# A minibinder for an LpqN/LpqT family lipoprotein

The target was an LpqN/LpqT family lipoprotein from Rhodococcus gannanensis.

Target sequence: MTGAGESIAEYLTTRSVVVEPYTGAVSIPVLPGWSEAAPDQFPGAAQVVACPASTSAGFTANAVLSQARLDGHFDVFDLLSCAFVDSRRLPFWCDIVTSRAPFGRAPSAFIRGTYVAGDWNLDVTTRYVITGNPADTWLTQLTVTTLADRGDELEADVAALNRGLRFRGQARVSAARGLADLDR

Starting binder sequence: MKKSLEDFKEWIREFIRRYKRKFGRENFRTVLYFLRNILYFAFFAFFRSFPDFREEIKDIFRER

Computed backbone of the complex, before any changes:
């Protein structure tokens, strides 16, 4: 049983929510041994990092970070309930961990699992974080991929990338004007 | 290795083709936006080794 239910994209599309990609407001650390890909190499991503020393069987461990503004009306927790569908639709996907625990104070969804791409068995984490306020809502997605048989070697790095996810502009945008008090 | 890789590449092409047909161009961009993170991860080495797949992804993101 894989991929049942609505994906995030299906949920947003059904409700006519516009997805506007954005860069520059979110980052992950460039860990020791990791290097940042050139911006034009992966169009649309906010940041891509890779660990060259991890290369085995032609696969290099990597992390891809992206962010978008969501323009429209939707329920944040209903959206996050759709978060795991994209992962579960991947070939031979197997859940290891799912979590709906917040990331800091932000609503979040996190999934870890394995899937098969050609000859590679891949261990993948994807974290979704919702930031901002009802008038200005942002969705951030961080995916970290390693070879499944090398997961113990990089587990600390995967955790550090996830832990080091930082949001700069969204917290300032939601607090910057003090206009929330005008709601009275 | 080559054959297995071509099978996975074909899976991606069929997936893109099916969703593009089902949802139309604008809605498909939204679908691909969320899948890109996961698919780019899987394809970091593939992307470098398979330039026609790279061009297909670029074409999708260039059409606005």
């Amino acid at each position: 049983m894989t991929g049942a239910g609505e994906s995030i994209a299906e949920y947003l599309t059904t409700r006519s929510v516009v997805v506007e990609p954005y860069t520059g407001a979110v980052s992950i650390p460039v860990l020791p041994g990791w290097s940042e890909a050139a911006p034009d190499q992966f169009p649309g991503a906010a940041q891509v990092v890779a660990c060259p020393a991890s290369t085995s069987a032609g696969f290099t461990a990597n992390a891809v970070l992206s962010q978008a503004r969501l323009d429209g009306h939707f329920d944040v927790f209903d959206l996050l309930s759709c978060a795991f569908v994209d992962s579960r639709r991947l070939p031979f996907w197997c859940d290891i961990v799912t979590s709906r625990a917040p990331f800091g104070r932000a609503p979040s969804a996190f999934i870890r699992g394995t899937y098969v791409a050609g000859d590679w068995n891949l261990d993948v984490t994807t974290r979704y974080v919702i930031t901002g306020n009802p008038a200005d809502t942002w969705l951030t997605q961080l995916t970290v991929t390693t070879l499944a048989d090398r997961g113990d070697e990089l587990e600390a790095d995967v955790a550090a990338l996830n832990r080091g996810l930082r949001f700069r502009g969204q917290a300032r945008v939601s607090a910057a004007r003090g206009l929330a008090d005008l709601d009275r | 290795m080559k054959k297995s890789l071509e099978d996975f590449k074909e899976w991606i092409r069929e997936f893109i083709r099916r969703y593009k047909r089902k949802f139309g161009r604008e809605n498909f961009r939204t679908v691909l936006y969320f899948l890109r993170n996961i698919l780019y991860f899987a394809f970091f080495a593939f992307f470098r080794s398979f330039p026609d797949f790279r061009e297909e992804i670029k074409d999708i993101f260039r059409e606005r």

All structures here were computer models, and every effect on binding was predicted from those models rather than measured.

## Around target Ala117 and Trp120

The first variant changed alanine 42 to isoleucine in the binder's second helix, and predicted affinity increased. The starting binder had no reliable placement on the target, whereas Ile42 settled against target Ala117, Trp120 and Leu122. Alanine offers only a methyl group, so the larger branched side chain probably gave the helix a foothold on this nonpolar patch. The variant became the working design.

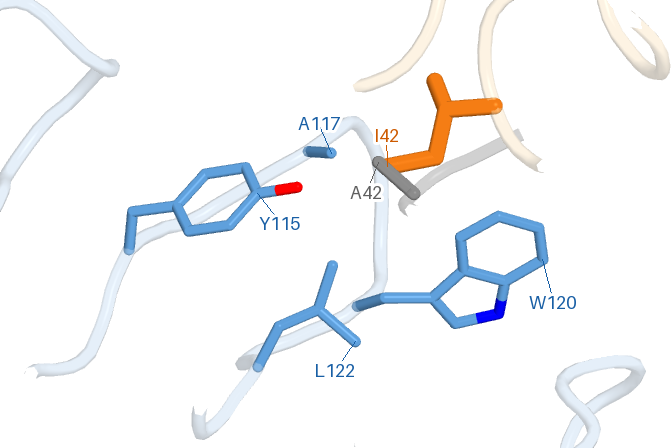
Alanine 42 to isoleucine beside target Tyr115, Ala117, Trp120 and Leu122, with the old side chain in gray, the new one in orange and target residues in blue. Dashes in these pictures mark polar contacts in a single prediction; only those that persist from model to model count as bonds in the text.

Mutating phenylalanine 8 to isoleucine, in the binder's first helix, decreased predicted affinity. Phe8 had rested on target Pro91 and Ala117, and the variant could not be positioned with confidence. Aromatic faces stack well against proline rings, which a shorter, branched side chain may have been unable to imitate. Phe8 was kept.

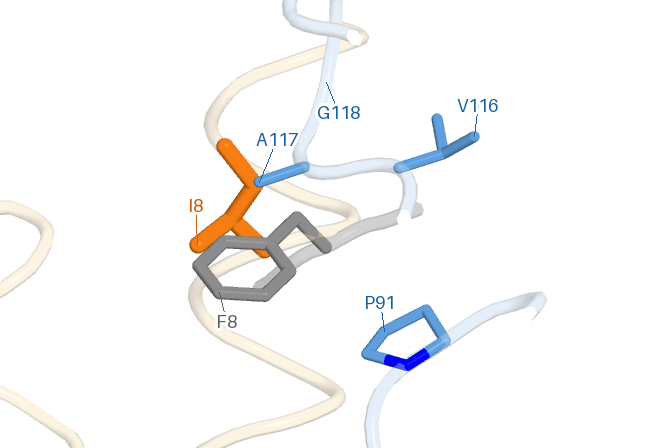
Phenylalanine 8 to isoleucine, with target Pro91, Val116, Ala117 and Gly118.

## The patch at target Ile8 and Leu12

A variant taking phenylalanine 34 to tyrosine, in the second helix, underperformed the working design in silico. Phe34 had nestled among target Ile8, Ala9, Leu12, Val19 and Leu139, while its backbone hydrogen-bonded to target Gln141. With tyrosine, the binding mode became uncertain. The only addition was a hydroxyl group, which likely lacked either room or a polar partner in these greasy surroundings. The mutation was dropped.

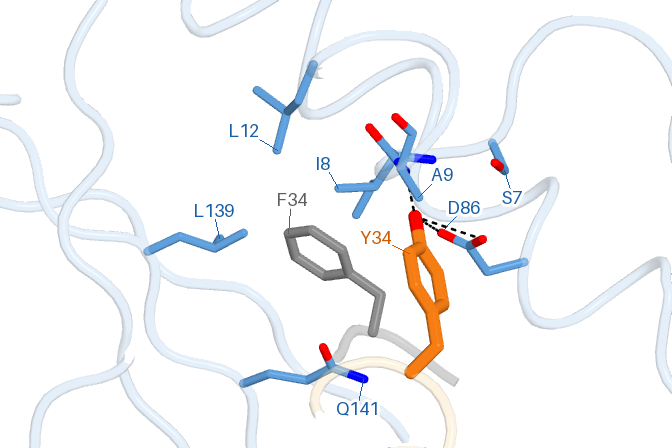
Phenylalanine 34 to tyrosine, with target residues including Ile8, Ala9, Leu12, Leu139 and Gln141.

## The surface from target Asp86 to Leu122

With phenylalanine 8 to leucine in the binder, predicted affinity decreased. Leu8 reached target Pro91 and Ala117 just as Phe8 had, so the identity of the partners did not explain the difference. Taken with the isoleucine result, this suggested that the ring's breadth or flatness mattered beyond simple hydrophobicity. The working design retained Phe8.

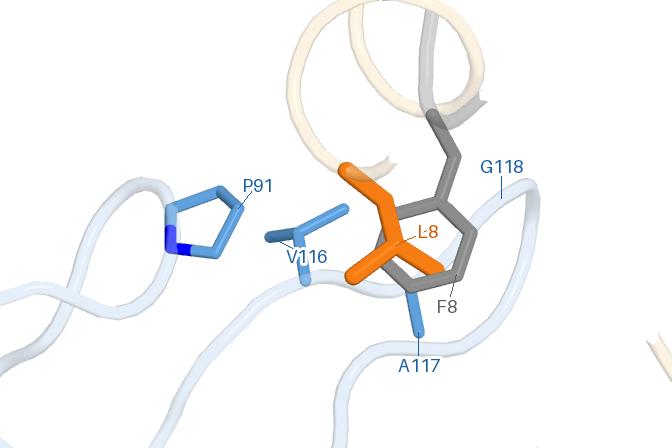
Phenylalanine 8 to leucine, with target Pro91, Val116, Ala117 and Gly118.

Changing the binder's isoleucine 42 to tyrosine brought a large decrease in predicted affinity. Ile42 had fitted against target Ala117, Trp120 and Leu122, but the tyrosine variant had no dependable docked arrangement. Although growth from alanine had helped, a long, rigid ring with a polar tip was probably more than the site could hold. Ile42 stayed.

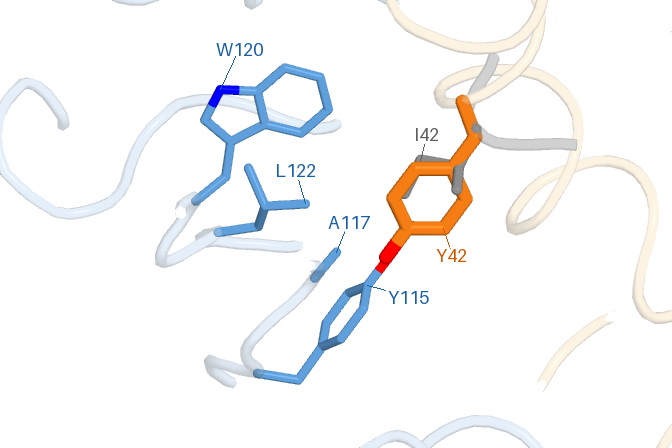
Isoleucine 42 to tyrosine, with target Tyr115, Ala117, Trp120 and Leu122.

Leucine 35 to arginine, in the second helix, underperformed in silico by a wide margin. Leu35 had lain against target Asp86, and after the mutation the binder's placement was unclear. An arginine beside an aspartate might look like an easy salt bridge, but target Arg89 was also nearby. Repulsion, or the cost of confining a long charged side chain, may have outweighed any attraction. The variant was set aside.

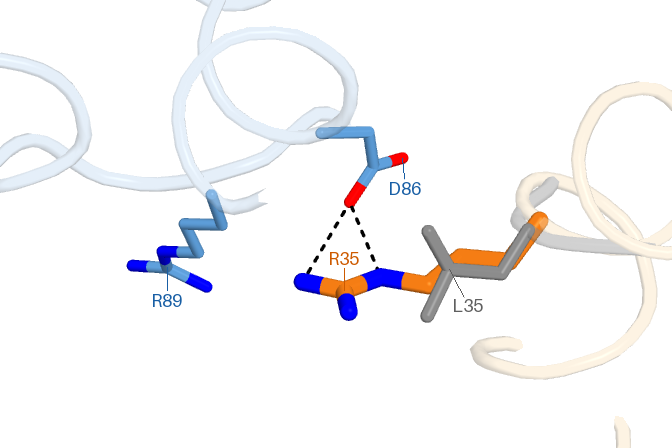
Leucine 35 to arginine, with target Asp86 and Arg89.

When isoleucine 42 was mutated to valine, the binder outperformed the working design in silico. Val42 still met target Trp120 and Leu122, but exchanged target Ala117 for Phe59. Elsewhere, binder Phe8 gained contact with target Gly118, binder Thr30 with target Thr13, and binder Phe41 with target Thr60. Binder Arg18 was no longer close to the like charge of target Arg89, and binder Tyr19 stopped leaning on target Glu10.

These scattered changes suggested that removing one carbon let the whole binder seat itself a little differently. Position 42 seemed to need more bulk than alanine, yet to fare best with a compact side chain. Val42 was carried forward.

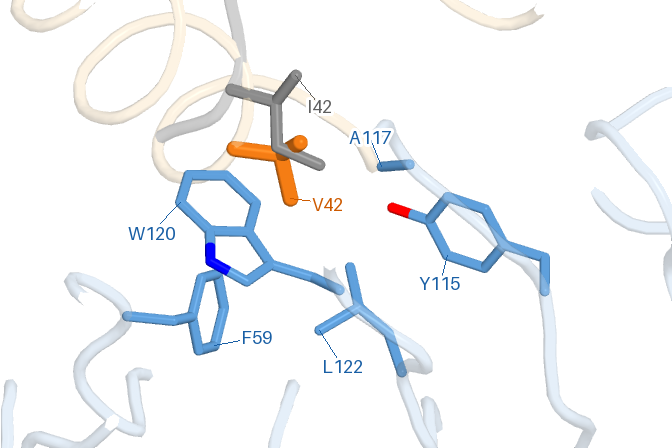
Isoleucine 42 to valine, with target Phe59, Tyr115, Ala117, Trp120 and Leu122.

## The rim near target Glu10 and Arg89

Arginine 18 to glutamate, in the binder's first helix, left predicted affinity essentially unchanged. Neither side chain held a lasting contact with the target, and the variant lost the packing of binder Thr30 on target Thr13. Because Arg18 already sat clear of target Arg89 in the working design, reversing its charge probably had little repulsion to relieve. The mutation was not adopted.

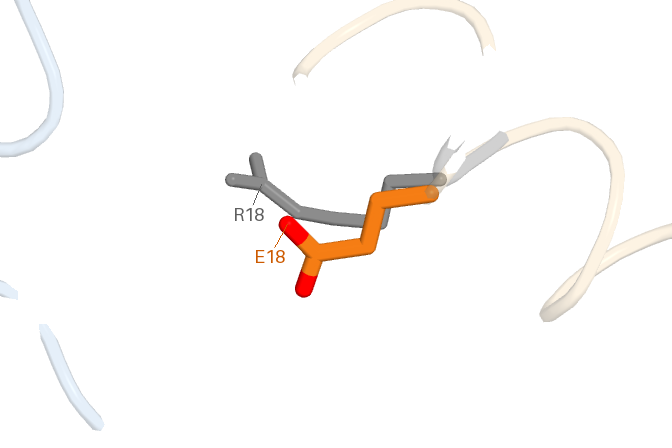
Arginine 18 to glutamate, with no target residue close enough to be drawn.

The variant with tyrosine 19 to glutamine, one position along, performed about as well as the working design in silico. Binder Tyr19 had formed a hydrogen bond with target Arg89, while Gln19 found no regular partner. That bond was apparently worth little, as is common at the edge of an interface, where water competes for the same groups. The working design stayed as it was.

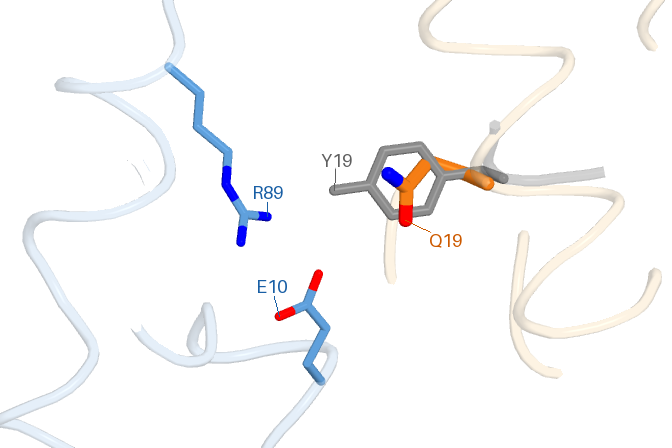
Tyrosine 19 to glutamine, with target Glu10 and Arg89.

Predicted affinity increased when the binder's tyrosine 19 was changed to leucine. Like glutamine, leucine gave up the hydrogen bond to target Arg89 and made no persistent contact of its own. Binder Thr30 shifted from target Thr13 to target Val19, while binder Phe34 lost touch with that valine and binder Leu39 with target Tyr115.

The contacts gave no clear reason for the gain, and removing tyrosine was evidently not enough, given the glutamine result. Leucine favors helices and might have improved packing within the binder, though this remained a guess. Leu19 joined Val42 in the working design.

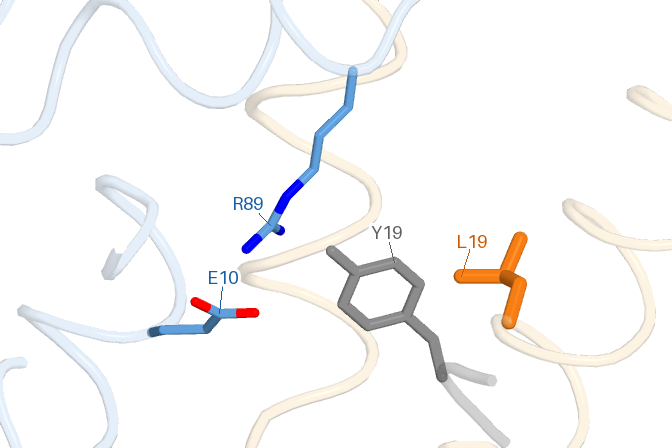
Tyrosine 19 to leucine, with target Glu10 and Arg89.

## Between target Asp86 and Thr143

Mutating isoleucine 38 to phenylalanine, in the second helix, sharply decreased predicted affinity. Ile38 had touched target Asp86, and Phe38 kept that contact while extending to target Leu90 and Thr143. Binder Phe23 also came to rest on target Glu10. The added contacts may have reflected crowding, with the ring wedged beside the polar groups that held neighboring binder Asn37. Ile38 was retained.

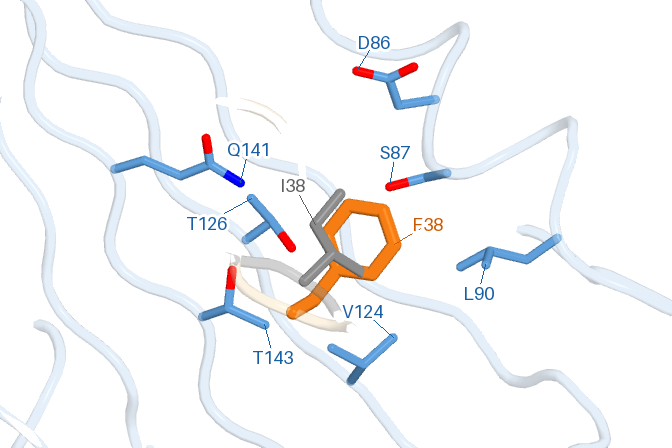
Isoleucine 38 to phenylalanine, with target residues including Asp86, Leu90, Gln141 and Thr143.

## The binder's loop and first helix

Phenylalanine 23 to leucine, in the loop between the binder's helices, underperformed in silico. Neither residue engaged the target consistently, yet the interface changed. Binder Lys22 gained a salt bridge with target Glu10, and binder Asn37 began packing on target Val64 but lost a hydrogen bond to target Gln141. Binder Tyr40 and Phe41 also came away from target Ala45 and Ala50, respectively. Phe23 may have helped set the arrangement of the helices, so that replacing it disturbed distant contacts. It remained in the working design.

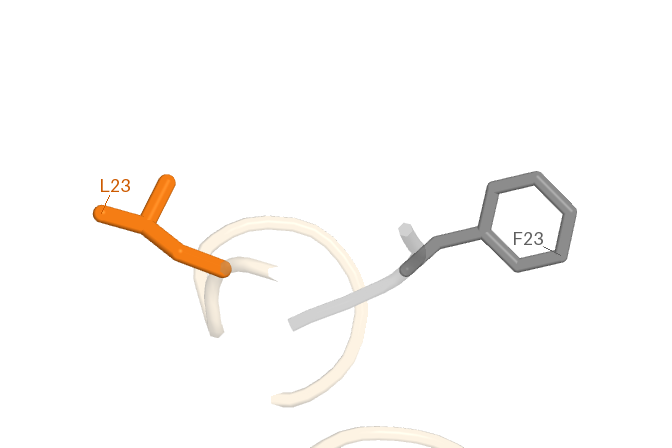
Phenylalanine 23 to leucine, with the old binder laid onto the new pose and no target residue near enough to be drawn.

A decrease in predicted affinity followed the mutation of phenylalanine 15 to arginine in the first helix. Phe15 had no stable target contact, whereas Arg15 put a positive charge close to target Arg89. Binder Thr30 regained target Thr13, and new hydrogen bonds linked binder Arg36 to target Ser66 and the backbone of binder Asn37 to target Thr143.

Against that, binder Leu35 left target Asp86, and hydrogen bonds were lost between the binder Phe34 backbone and target Gln141 and between binder Asn37 and the target Val64 backbone. Charge repulsion was a plausible cause, perhaps compounded by the loss of a ring that supported the binder's fold. The variant was discarded.

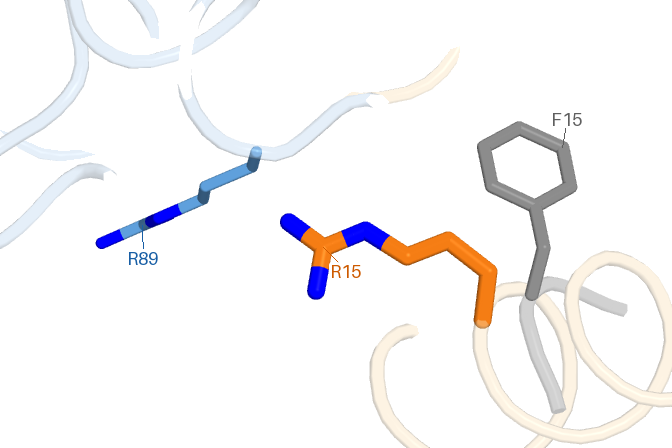
Phenylalanine 15 to arginine, with target Arg89.

The binder carrying tryptophan 11 to phenylalanine, also in the first helix, underperformed the working design in silico. Trp11 had spanned target Leu90 and Pro91, but Phe11 reached only the proline. A new contact between binder Phe41 and target Val48 did not compensate. The larger indole ring was probably needed to cover this stretch of target loop, and Trp11 was kept.

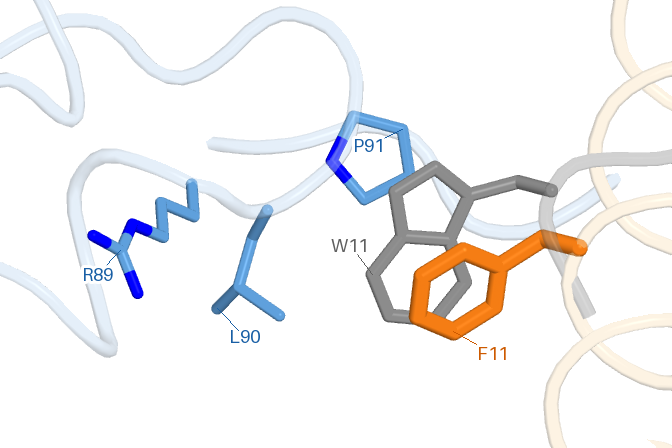
Tryptophan 11 to phenylalanine, with target Arg89, Leu90 and Pro91.

## The target strands around Gln141

Asparagine 37 to proline, in the binder's second helix, greatly decreased predicted affinity. Asn37 had hydrogen-bonded to the backbone of target Val64 and Gln141 and to the side chains of target Ser66, Gln141 and Thr143. Pro37 merely rested against Val64 and Gln141. Binder Tyr40 and Phe41 lost target Ala45 and Ala50, respectively, while binder Lys22 and Phe23 packed on target Glu10, the lysine also forming a salt bridge.

Proline has no side-chain amide to sustain such a network, and it tends to kink helices. Both effects probably contributed, although this variant could not separate them. Asn37 was preserved.

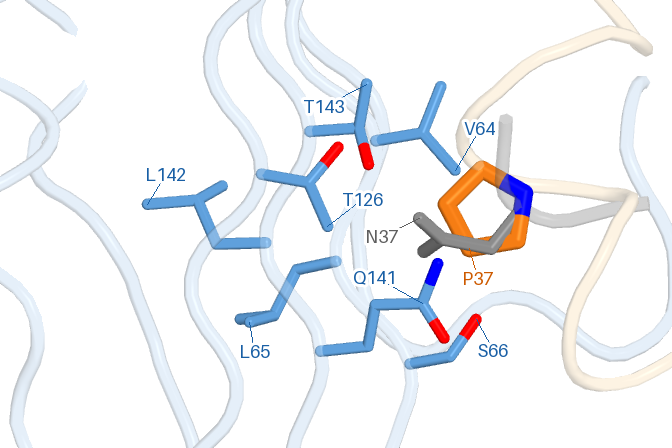
Asparagine 37 to proline, with target residues including Val64, Ser66, Gln141 and Thr143.

Changing the binder's isoleucine 38 to glutamine produced a variant that heavily underperformed in silico. Ile38 had packed against target Asp86, whereas the glutamine variant yielded no trustworthy model of the complex. Despite the polar target residues nearby, an amide may have been unable to replace the water it shed on burial. Together with the phenylalanine result, this pointed to a need for a nonpolar side chain of moderate size. The mutation was rejected.

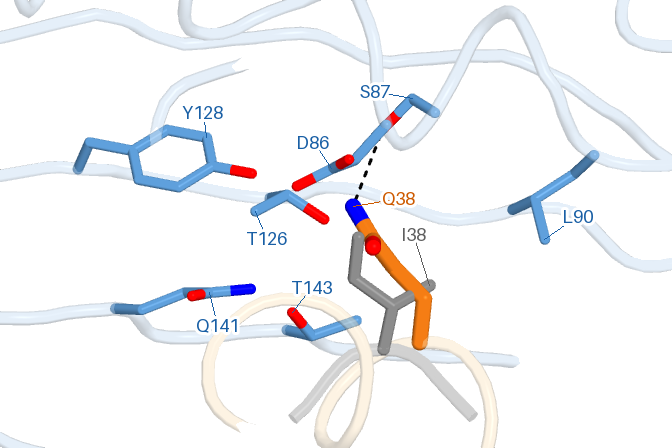
Isoleucine 38 to glutamine, with target residues including Asp86, Ser87, Leu90, Gln141 and Thr143.

## The resulting complex

The best design overall differed from the start by two mutations, tyrosine 19 to leucine and alanine 42 to valine, the latter reached by way of isoleucine. It far outperformed the starting binder in silico, and its interface was modelled with confidence.

Final binder sequence: MKKSLEDFKEWIREFIRRLKRKFGRENFRTVLYFLRNILYFVFFAFFRSFPDFREEIKDIFRER

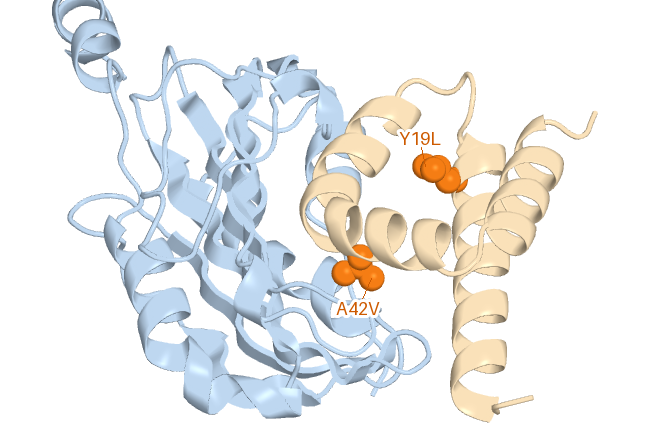
The whole final complex, with the target in pale blue, the binder in pale orange and the side chains that differ from the start as orange spheres.

## What the predictions favor

The predictions favor a binder whose second helix carries most of the interface, with a polar anchor amid closely fitted nonpolar side chains. That anchor was binder Asn37, whose small amide bonded to the target strands around Ser66, Gln141 and Thr143. Around it, the models preferred phenylalanine at binder position 34 for the target Ile8 and Leu12 patch, leucine and isoleucine at 35 and 38 against target Asp86, and a compact valine at 42 against target Phe59 and Leu122.

Binder Tyr33 lay along target Ser66 to Ala68, binder Tyr40, Phe41 and Phe44 gathered around target Phe42, and binder Ala45 and Phe46 met target Trp120, but none of these positions was varied. In the first helix, the predictions favor aromatic Phe8 and Trp11 over target Pro91. They also favor binder Phe15, Leu19 and Phe23, which may act indirectly through the fold.

The changes to avoid in the binder, by these predictions, are bulky rings at 38 or 42, added polarity at 34 or 38, smaller side chains at 8 or 11, proline at 37, and arginine at 15 or 35 near target Arg89.